# Side-chain replacements in a minibinder against an OstA-like protein

The target is an OstA-like protein from Bacteroidota.

Target sequence: MKKIMTLLTLATFFGLTQTASAQTKSGDDITISSDKVVFDKDPQFICKQLIYNDKTHVMTLTDNVSLKTDKFEFADAGKVVYNEKTKKLIIYDCKGFTIDGKIVVKDNVSEVKTVEYTLGDDTVYLL

Starting binder sequence: MKIIKKIKKILKLYKKLKKMKGGKKIKITPNYKDEVDIEEELEKIIDKLEDAIKNGDSEVTVN

Folding the sequences together gives this model.
Amino acid sequence: MKKIMTLLTLATFFGLTQTASAQTKSGDDITISSDKVVFDKDPQFICKQLIYNDKTHVMTLTDNVSLKTDKFEFADAGKVVYNEKTKKLIIYDCKGFTIDGKIVVKDNVSEVKTVEYTLGDDTVYLL
Amino acid sequence: MKIIKKIKKILKLYKKLKKMKGGKKIKITPNYKDEVDIEEELEKIIDKLEDAIKNGDSEVTVN
């Protein structure tokens, strides 16, 4: 027991506690947050906050987002928007990535900040 | 994605429970240890919501 994810921590005999929440107000979305949210195993995602909106079918991951798949991975991004219908990820503030495949640069891209990747593909697009 | 399937199920159960017996209050406040697989914790939420629906409970709290 070494990492604390609590709203308020004093040294206690109960050990370290983590604070996490899963919230929905309307039943159309859910927000999950913690110091470290880890989910799925292939692909594996890590983030601090996840919001899923069931009306739009969009999942948004924020804060220190990482992803690992067989062909594509990144260790740190500011935000990832995932569309469940298209399986497409838009990765904002990407600090770098690795792809076993192709990199395509879209028109008018002067600096890599936003990356587009569809789960299962071997091609990534710089936006 | 596996997590989205669990989330969708939670949202469906939440809506069903809200419609029962006058829009009951539902509070989900889980506590996690470091490196906990959130998918397992979402399954606990699902189980609690399913039990509340079966038992006709007026309030659900998940910790």

All structures and outcomes here come from computation, so better and worse refer to predicted interface quality and never to a measured affinity.

1. The first variant was K33->L + I38->Y. In the starting design, binder K33 made a backbone hydrogen bond to target Q18, while binder I38 packed on target I32, V37 and F39 and paired backbones with V38. Predicted affinity fell sharply, and no reliable binding pose emerged. Tyrosine may have been too bulky or polar for that hydrophobic patch, but its effect could not be separated from that of L33.

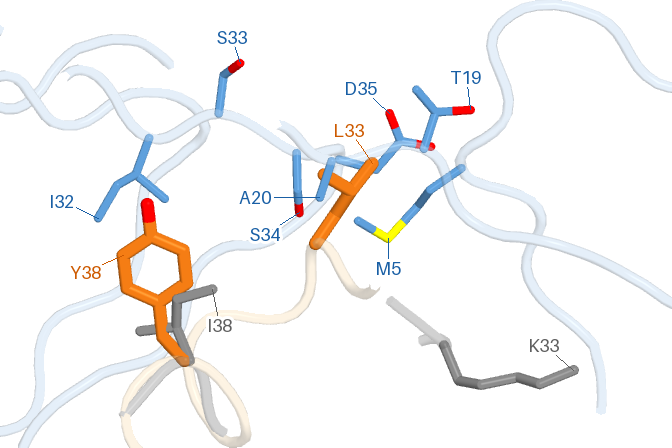
K33->L + I38->Y laid onto the earlier pose near target T19, A20 and I32 to D35, with old side chains gray, new ones orange and target residues blue. In every panel, a dashed line is a polar contact in that particular model; the description keeps to bonds found in a majority of the models.

2. Y14->L + K15->E altered the binder's first helix. Y14 had rested on target T24 and G27 and hydrogen-bonded to the K25 backbone, and K15 had formed a salt bridge with target D28. The variant underperformed in silico and could not be placed with confidence. Glutamate would be expected to repel D28, and leucine lacks tyrosine's hydroxyl, so either change may have contributed.

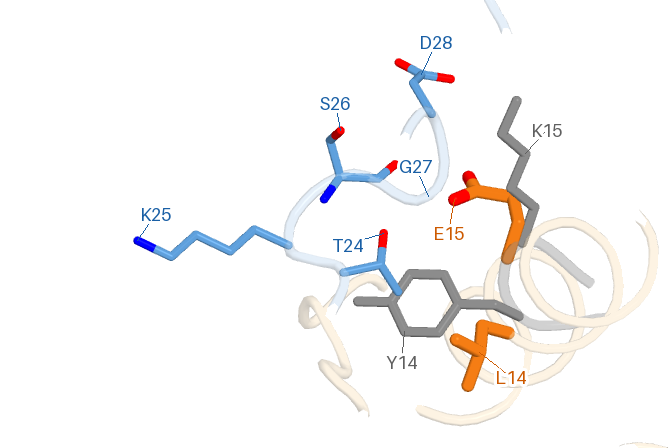
Y14->L + K15->E laid onto the earlier pose, beside target T24 to D28.

3. Next came I28->Q + E39->R. Binder I28 had packed on target A22, and binder E39 had hydrogen-bonded to the backbone of target D40, close to its like charge. This pair was far inferior by the score, again without a dependable pose. Any benefit from reversing the charge may have been outweighed by making position 28 polar. The starting sequence remained the working design.

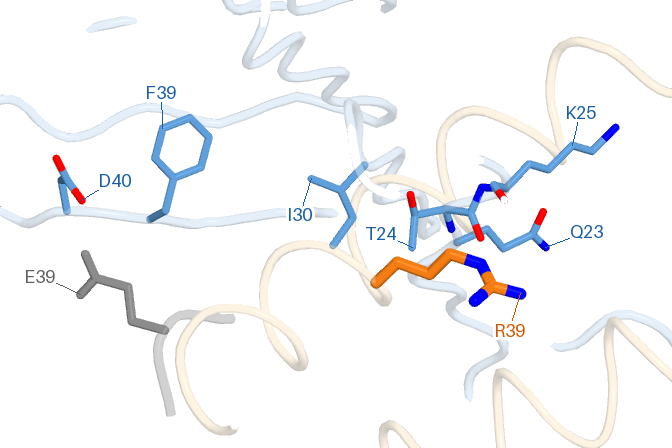
E39->R laid onto the earlier pose, with target residues including I30, F39 and D40.

4. K27->P + I28->L + D34->G changed the binder's long loop. K27 had no lasting target contact, I28 lay against target A22, and D34 made a backbone hydrogen bond to target Q18. Predicted affinity rose, and this became the working design. In a shifted pose, binder L28 packed on target I30 and paired backbones with T31, while binder G34 paired with target D35 and K36. Binder P30 and N31 also hydrogen-bonded to target S33, although the first helix lost some packing. The loop now ran along a target strand, perhaps helped by glycine's backbone freedom, but no single replacement could be credited.

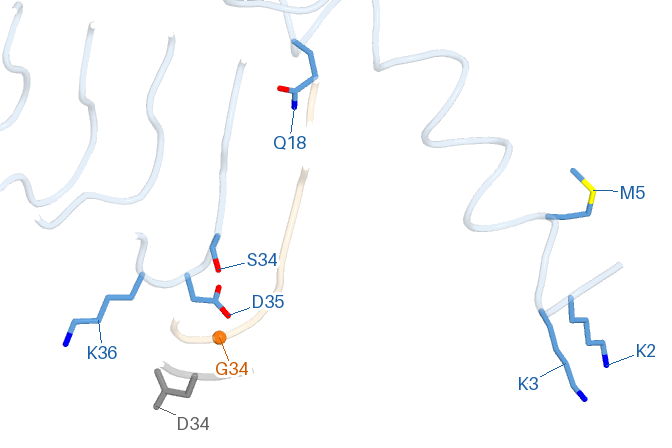
D34->G with target residues including Q18, S34, D35 and K36.

5. K25->P replaced a binder loop lysine that had no persistent contact with the target. The variant outperformed the working design in silico and took its place. Proline made no steady contact either, though binder Y14 gained packing on target G27. Its ring restricts the backbone, so it may have helped hold the loop in a suitable shape.

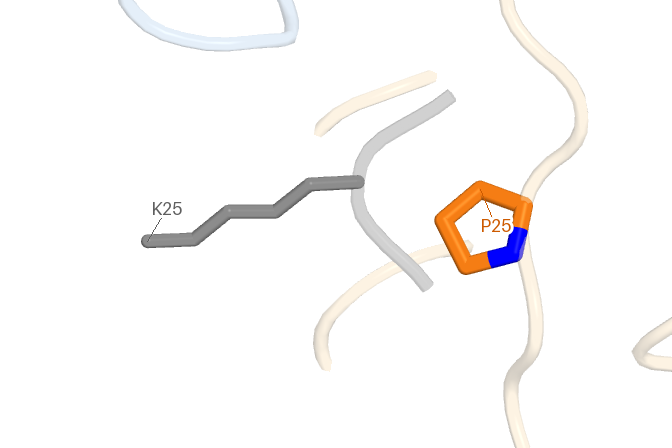
K25->P with the old binder laid onto the new pose and no target residue near enough to draw.

6. In the binder's second helix, L42->F enlarged a side chain that only grazed target I32. Predicted affinity fell. Phenylalanine reached both target I30 and I32, but the pose moved and binder L11 lost its packing on target D29. The ring seemed to gain local contact at the expense of the fit elsewhere.

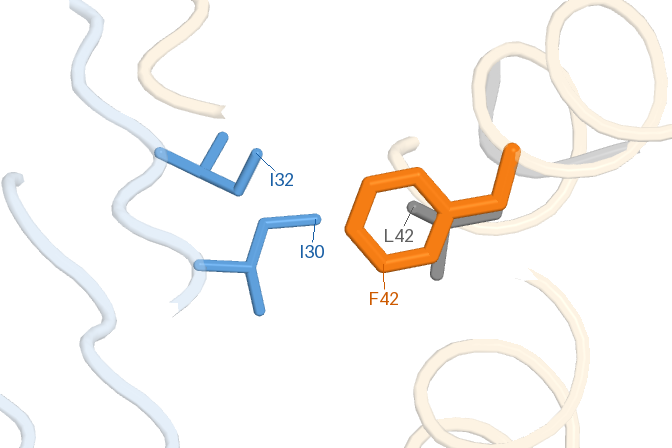
L42->F beside target I30 and I32, with the old binder laid onto the new pose.

7. L11->K put a charge where binder leucine had packed on target D28, D29 and D54. By the score, the variant was far inferior. Lysine still touched D28 and D54 and hydrogen-bonded to the D28 backbone, but formed no salt bridge. Binder K15 lost its own salt bridge to D28, and binder Y14 came away from target G27. Despite the acidic surroundings, leucine's packing apparently mattered more than an added positive charge.

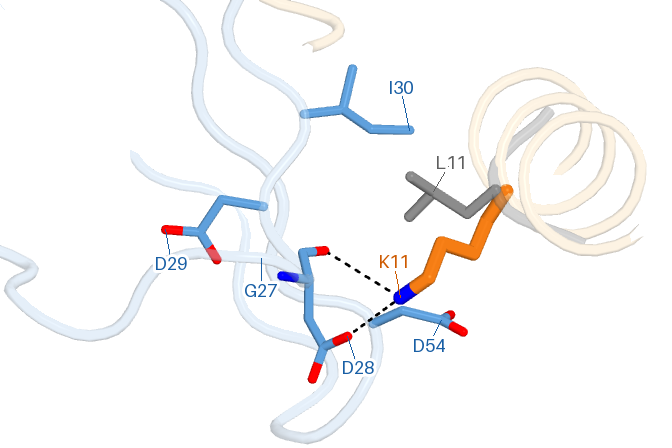
L11->K among target G27, D28, D29, I30 and D54.

8. I26->P + V36->I combined a loop change with a strand change. Binder I26 had no stable target contact, whereas binder V36 packed on target V37 and paired backbones with K36 and V38. Predicted affinity rose, and both replacements entered the working design. Isoleucine kept those contacts and added packing on target S34, P26 stayed clear of the target, and binder M1 lost contact with target F45. A longer side chain that still suits a strand, a stiffer loop, or both could account for the gain.

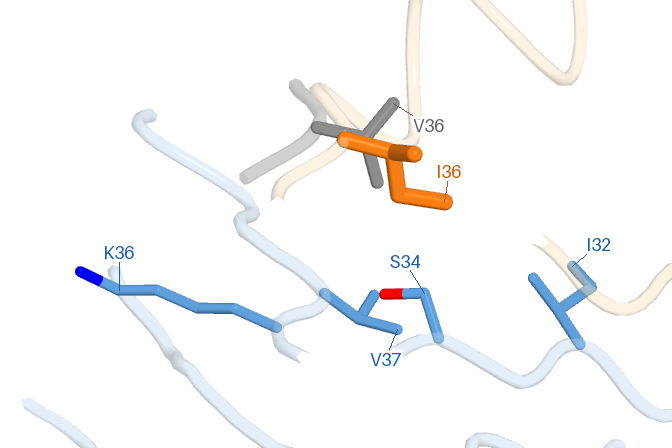
V36->I beside target I32, S34, K36 and V37.

9. The binder loop was changed again with T29->I + P30->L. T29 had brushed target T31, and P30 had packed on target I32 and paired backbones with S33. The variant underperformed badly in silico. Binder L30 added packing on target I30 and a backbone bond with T31, yet the pose shifted. Binder M1 left target P43 and E84 for F45, and binder L11 lost target D29. The extra loop contacts may have come at the cost of the helix's placement.

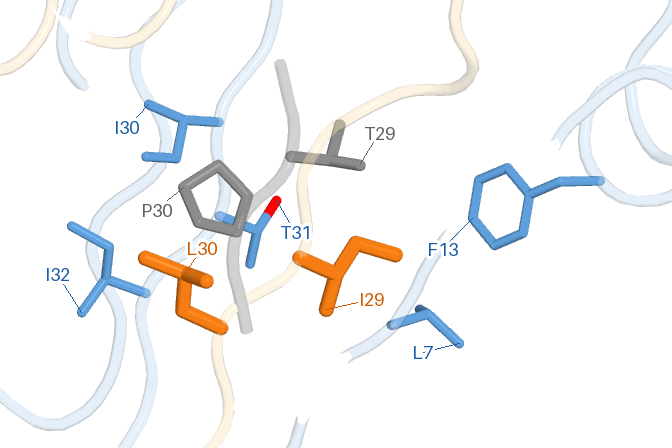
T29->I + P30->L with target L7, F13, I30, T31 and I32.

10. L28->M + Y32->A replaced binder residues lying along the target strand. L28 had packed on target I30 and paired with T31, while Y32 had packed on target I32 and paired with S33. Predicted affinity dropped steeply. In the altered pose, binder M28 touched target A22, and binder A32 only skimmed target Q18 to A20. The loop had left the strand, suggesting that one or both of the old side chains helped anchor it there.

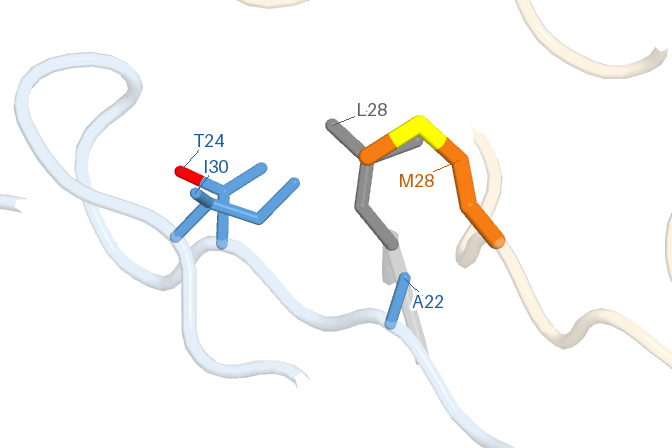
L28->M near target A22, T24 and I30, with the old binder laid onto the new pose.

11. In I38->L + V62->Y, the binder isoleucine had packed on target I32, V37, V38 and F39, and the valine had no regular target contact. This variant was superior by the score and became the working design. Leucine kept the backbone pairing with V38 and traded packing on that residue for target F45, while Y62 made no steady contact. Leucine's different branching may have fitted the hydrophobic patch better, although an indirect effect of Y62 remained possible.

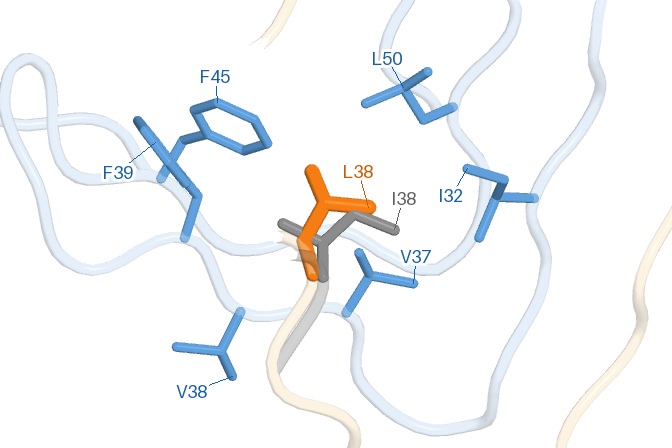
I38->L among target I32, V37, V38, F39, F45 and L50.

12. P30->L + Y32->F changed binder residues that both paired backbones with target S33, with Y32 also packing on target I32. The variant underperformed the working design in silico. Both new residues kept the pairing, and they reached toward the target's N-terminus, binder L30 to L8 and L10, and binder F32 to T6. However, the pose shifted, binder M1 lost target P43 and E84, and binder I10 lost target I30. As in variant 9, a busier loop interface apparently did not make up for a displaced helix.

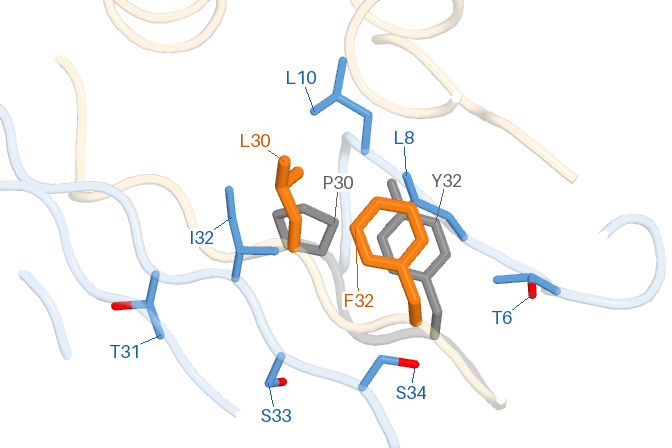
P30->L + Y32->F near target T6, L8, L10 and T31 to S34, with the old binder laid onto the new pose.

13. T29->I + Y32->F removed hydroxyl groups from binder T29, which packed on target T31, and binder Y32, which lay on target I32 and paired with S33. Predicted affinity fell a long way. The pose changed, with binder I29 on target A22 and binder F32 scarcely reaching target S33 and S34. Binder L28 and P30 also lost their backbone bonds to the strand. Since F32 had stayed paired in variant 12, the missing tyrosine hydroxyl alone seemed unlikely to explain this.

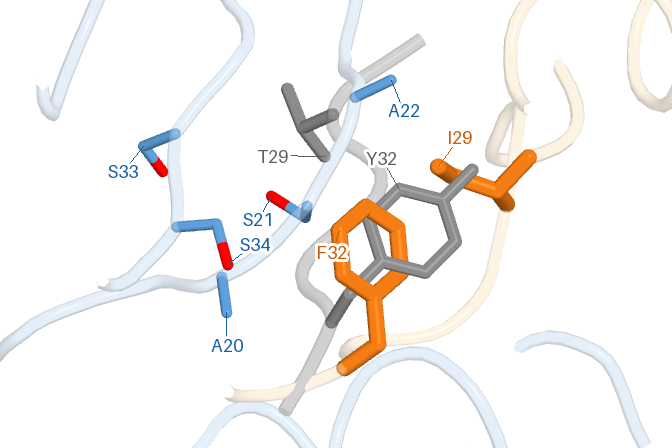
T29->I + Y32->F near target A20 to A22, S33 and S34, with the old binder laid onto the new pose.

14. K24->E + P30->L + E40->K reversed charges at binder positions without steady target contacts and replaced the proline paired with target S33. The result was inferior by the score. The new charges found no lasting partners, while binder L30 packed on target I32 and paired with T31 and S33. Once more the pose moved and binder M1 lost target P43 and E84. Every variant containing L30 showed this shift, which cast suspicion on the loss of proline, though it was never tested alone.

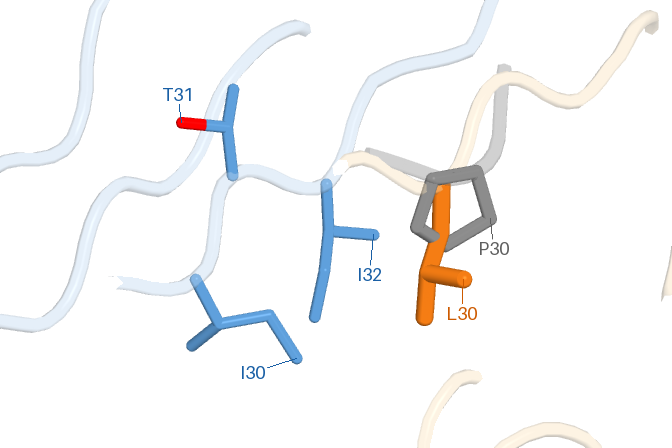
P30->L beside target I30, T31 and I32.

15. Y32->Q + G34->N + I36->W spanned the binder's loop and strand. Y32 had packed on target I32, G34 had paired with target D35 and K36, and I36 had packed on target S34 and V37. In silico, the variant underperformed by a wide margin. With the pose shifted, binder Q32 hardly met target T19, and binder N34 lost the bonds to D35. Binder W36 kept its backbone pairing but packed on target A20, A22 and I32. Lost anchoring and added bulk may both have disturbed the fit.

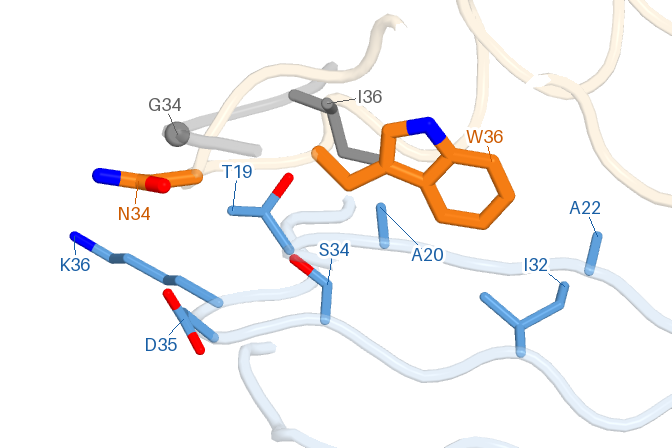
G34->N + I36->W near target A20, A22, I32 and S34 to K36, with the old binder laid onto the new pose.

16. T29->I was tried alone, replacing the binder threonine that packed on target T31. Predicted affinity fell. Isoleucine packed on target I30 instead, and binder I10 lost its contact there. Binder E39 also came off target F39 and sat near the like-charged D40. The more hydrophobic side chain seemed to compete for an occupied surface, and it may have contributed to the losses in variants 9 and 13.

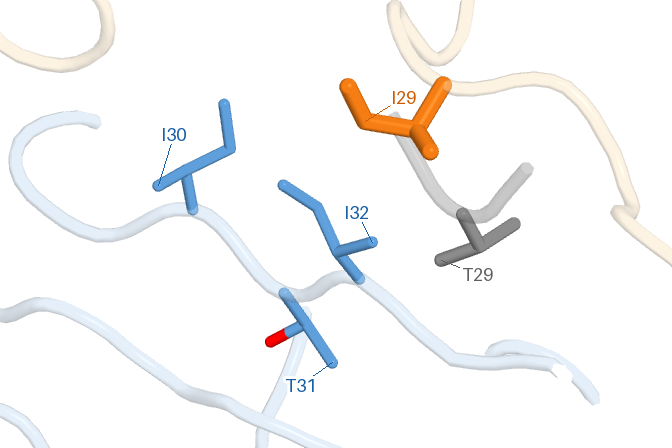
T29->I beside target I30, T31 and I32.

The best design overall was variant 11, carrying K25->P + I26->P + K27->P + I28->L + D34->G + V36->I + I38->L + V62->Y. It was far superior to the start by the score, with a confidently predicted interface.

Final binder sequence: MKIIKKIKKILKLYKKLKKMKGGKPPPLTPNYKGEIDLEEELEKIIDKLEDAIKNGDSEVTYN

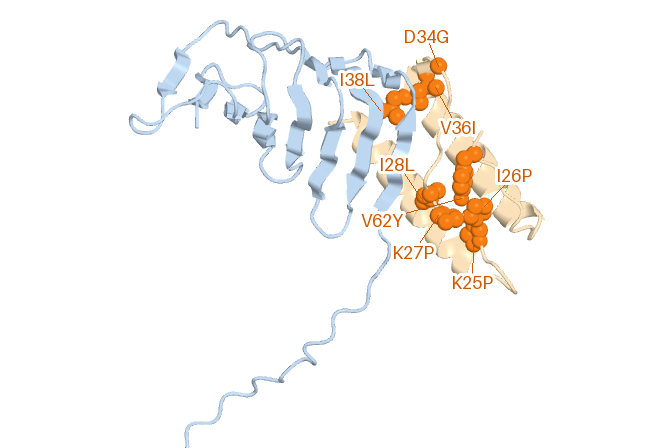
The final complex, with the target pale blue, the binder pale orange and side chains that differ from the start as orange spheres.

For this target, the predictions favor a binder whose backbone pairs along target T31 to V38 through positions 28, 30, 32, 34, 36 and 38. The preferred binder loop had leucine at 28, threonine at 29, proline at 30, tyrosine at 32 and glycine at 34, preceded by prolines that made no steady contact. Medium aliphatic side chains suited binder 36, 38 and 42, over the hydrophobic surface of target I32, V37, F39 and F45. Many of these preferences came from combined replacements and are less certain individually.

In the binder's first helix, the modelled interface relied on I3 against target F39, I4 and I7 against target Y52, and I10 against target I30, with the preceding M1 on target M59 and Y82. Beside target D28, the predictions favor leucine at binder 11 and a retained lysine at 15. They argue against lysine at 11, isoleucine at 29, phenylalanine at 42 and, more tentatively, large aromatics at 36 or 38. Added local contacts were generally unfavorable when they came with a displaced helix or a loop pulled off the target strand.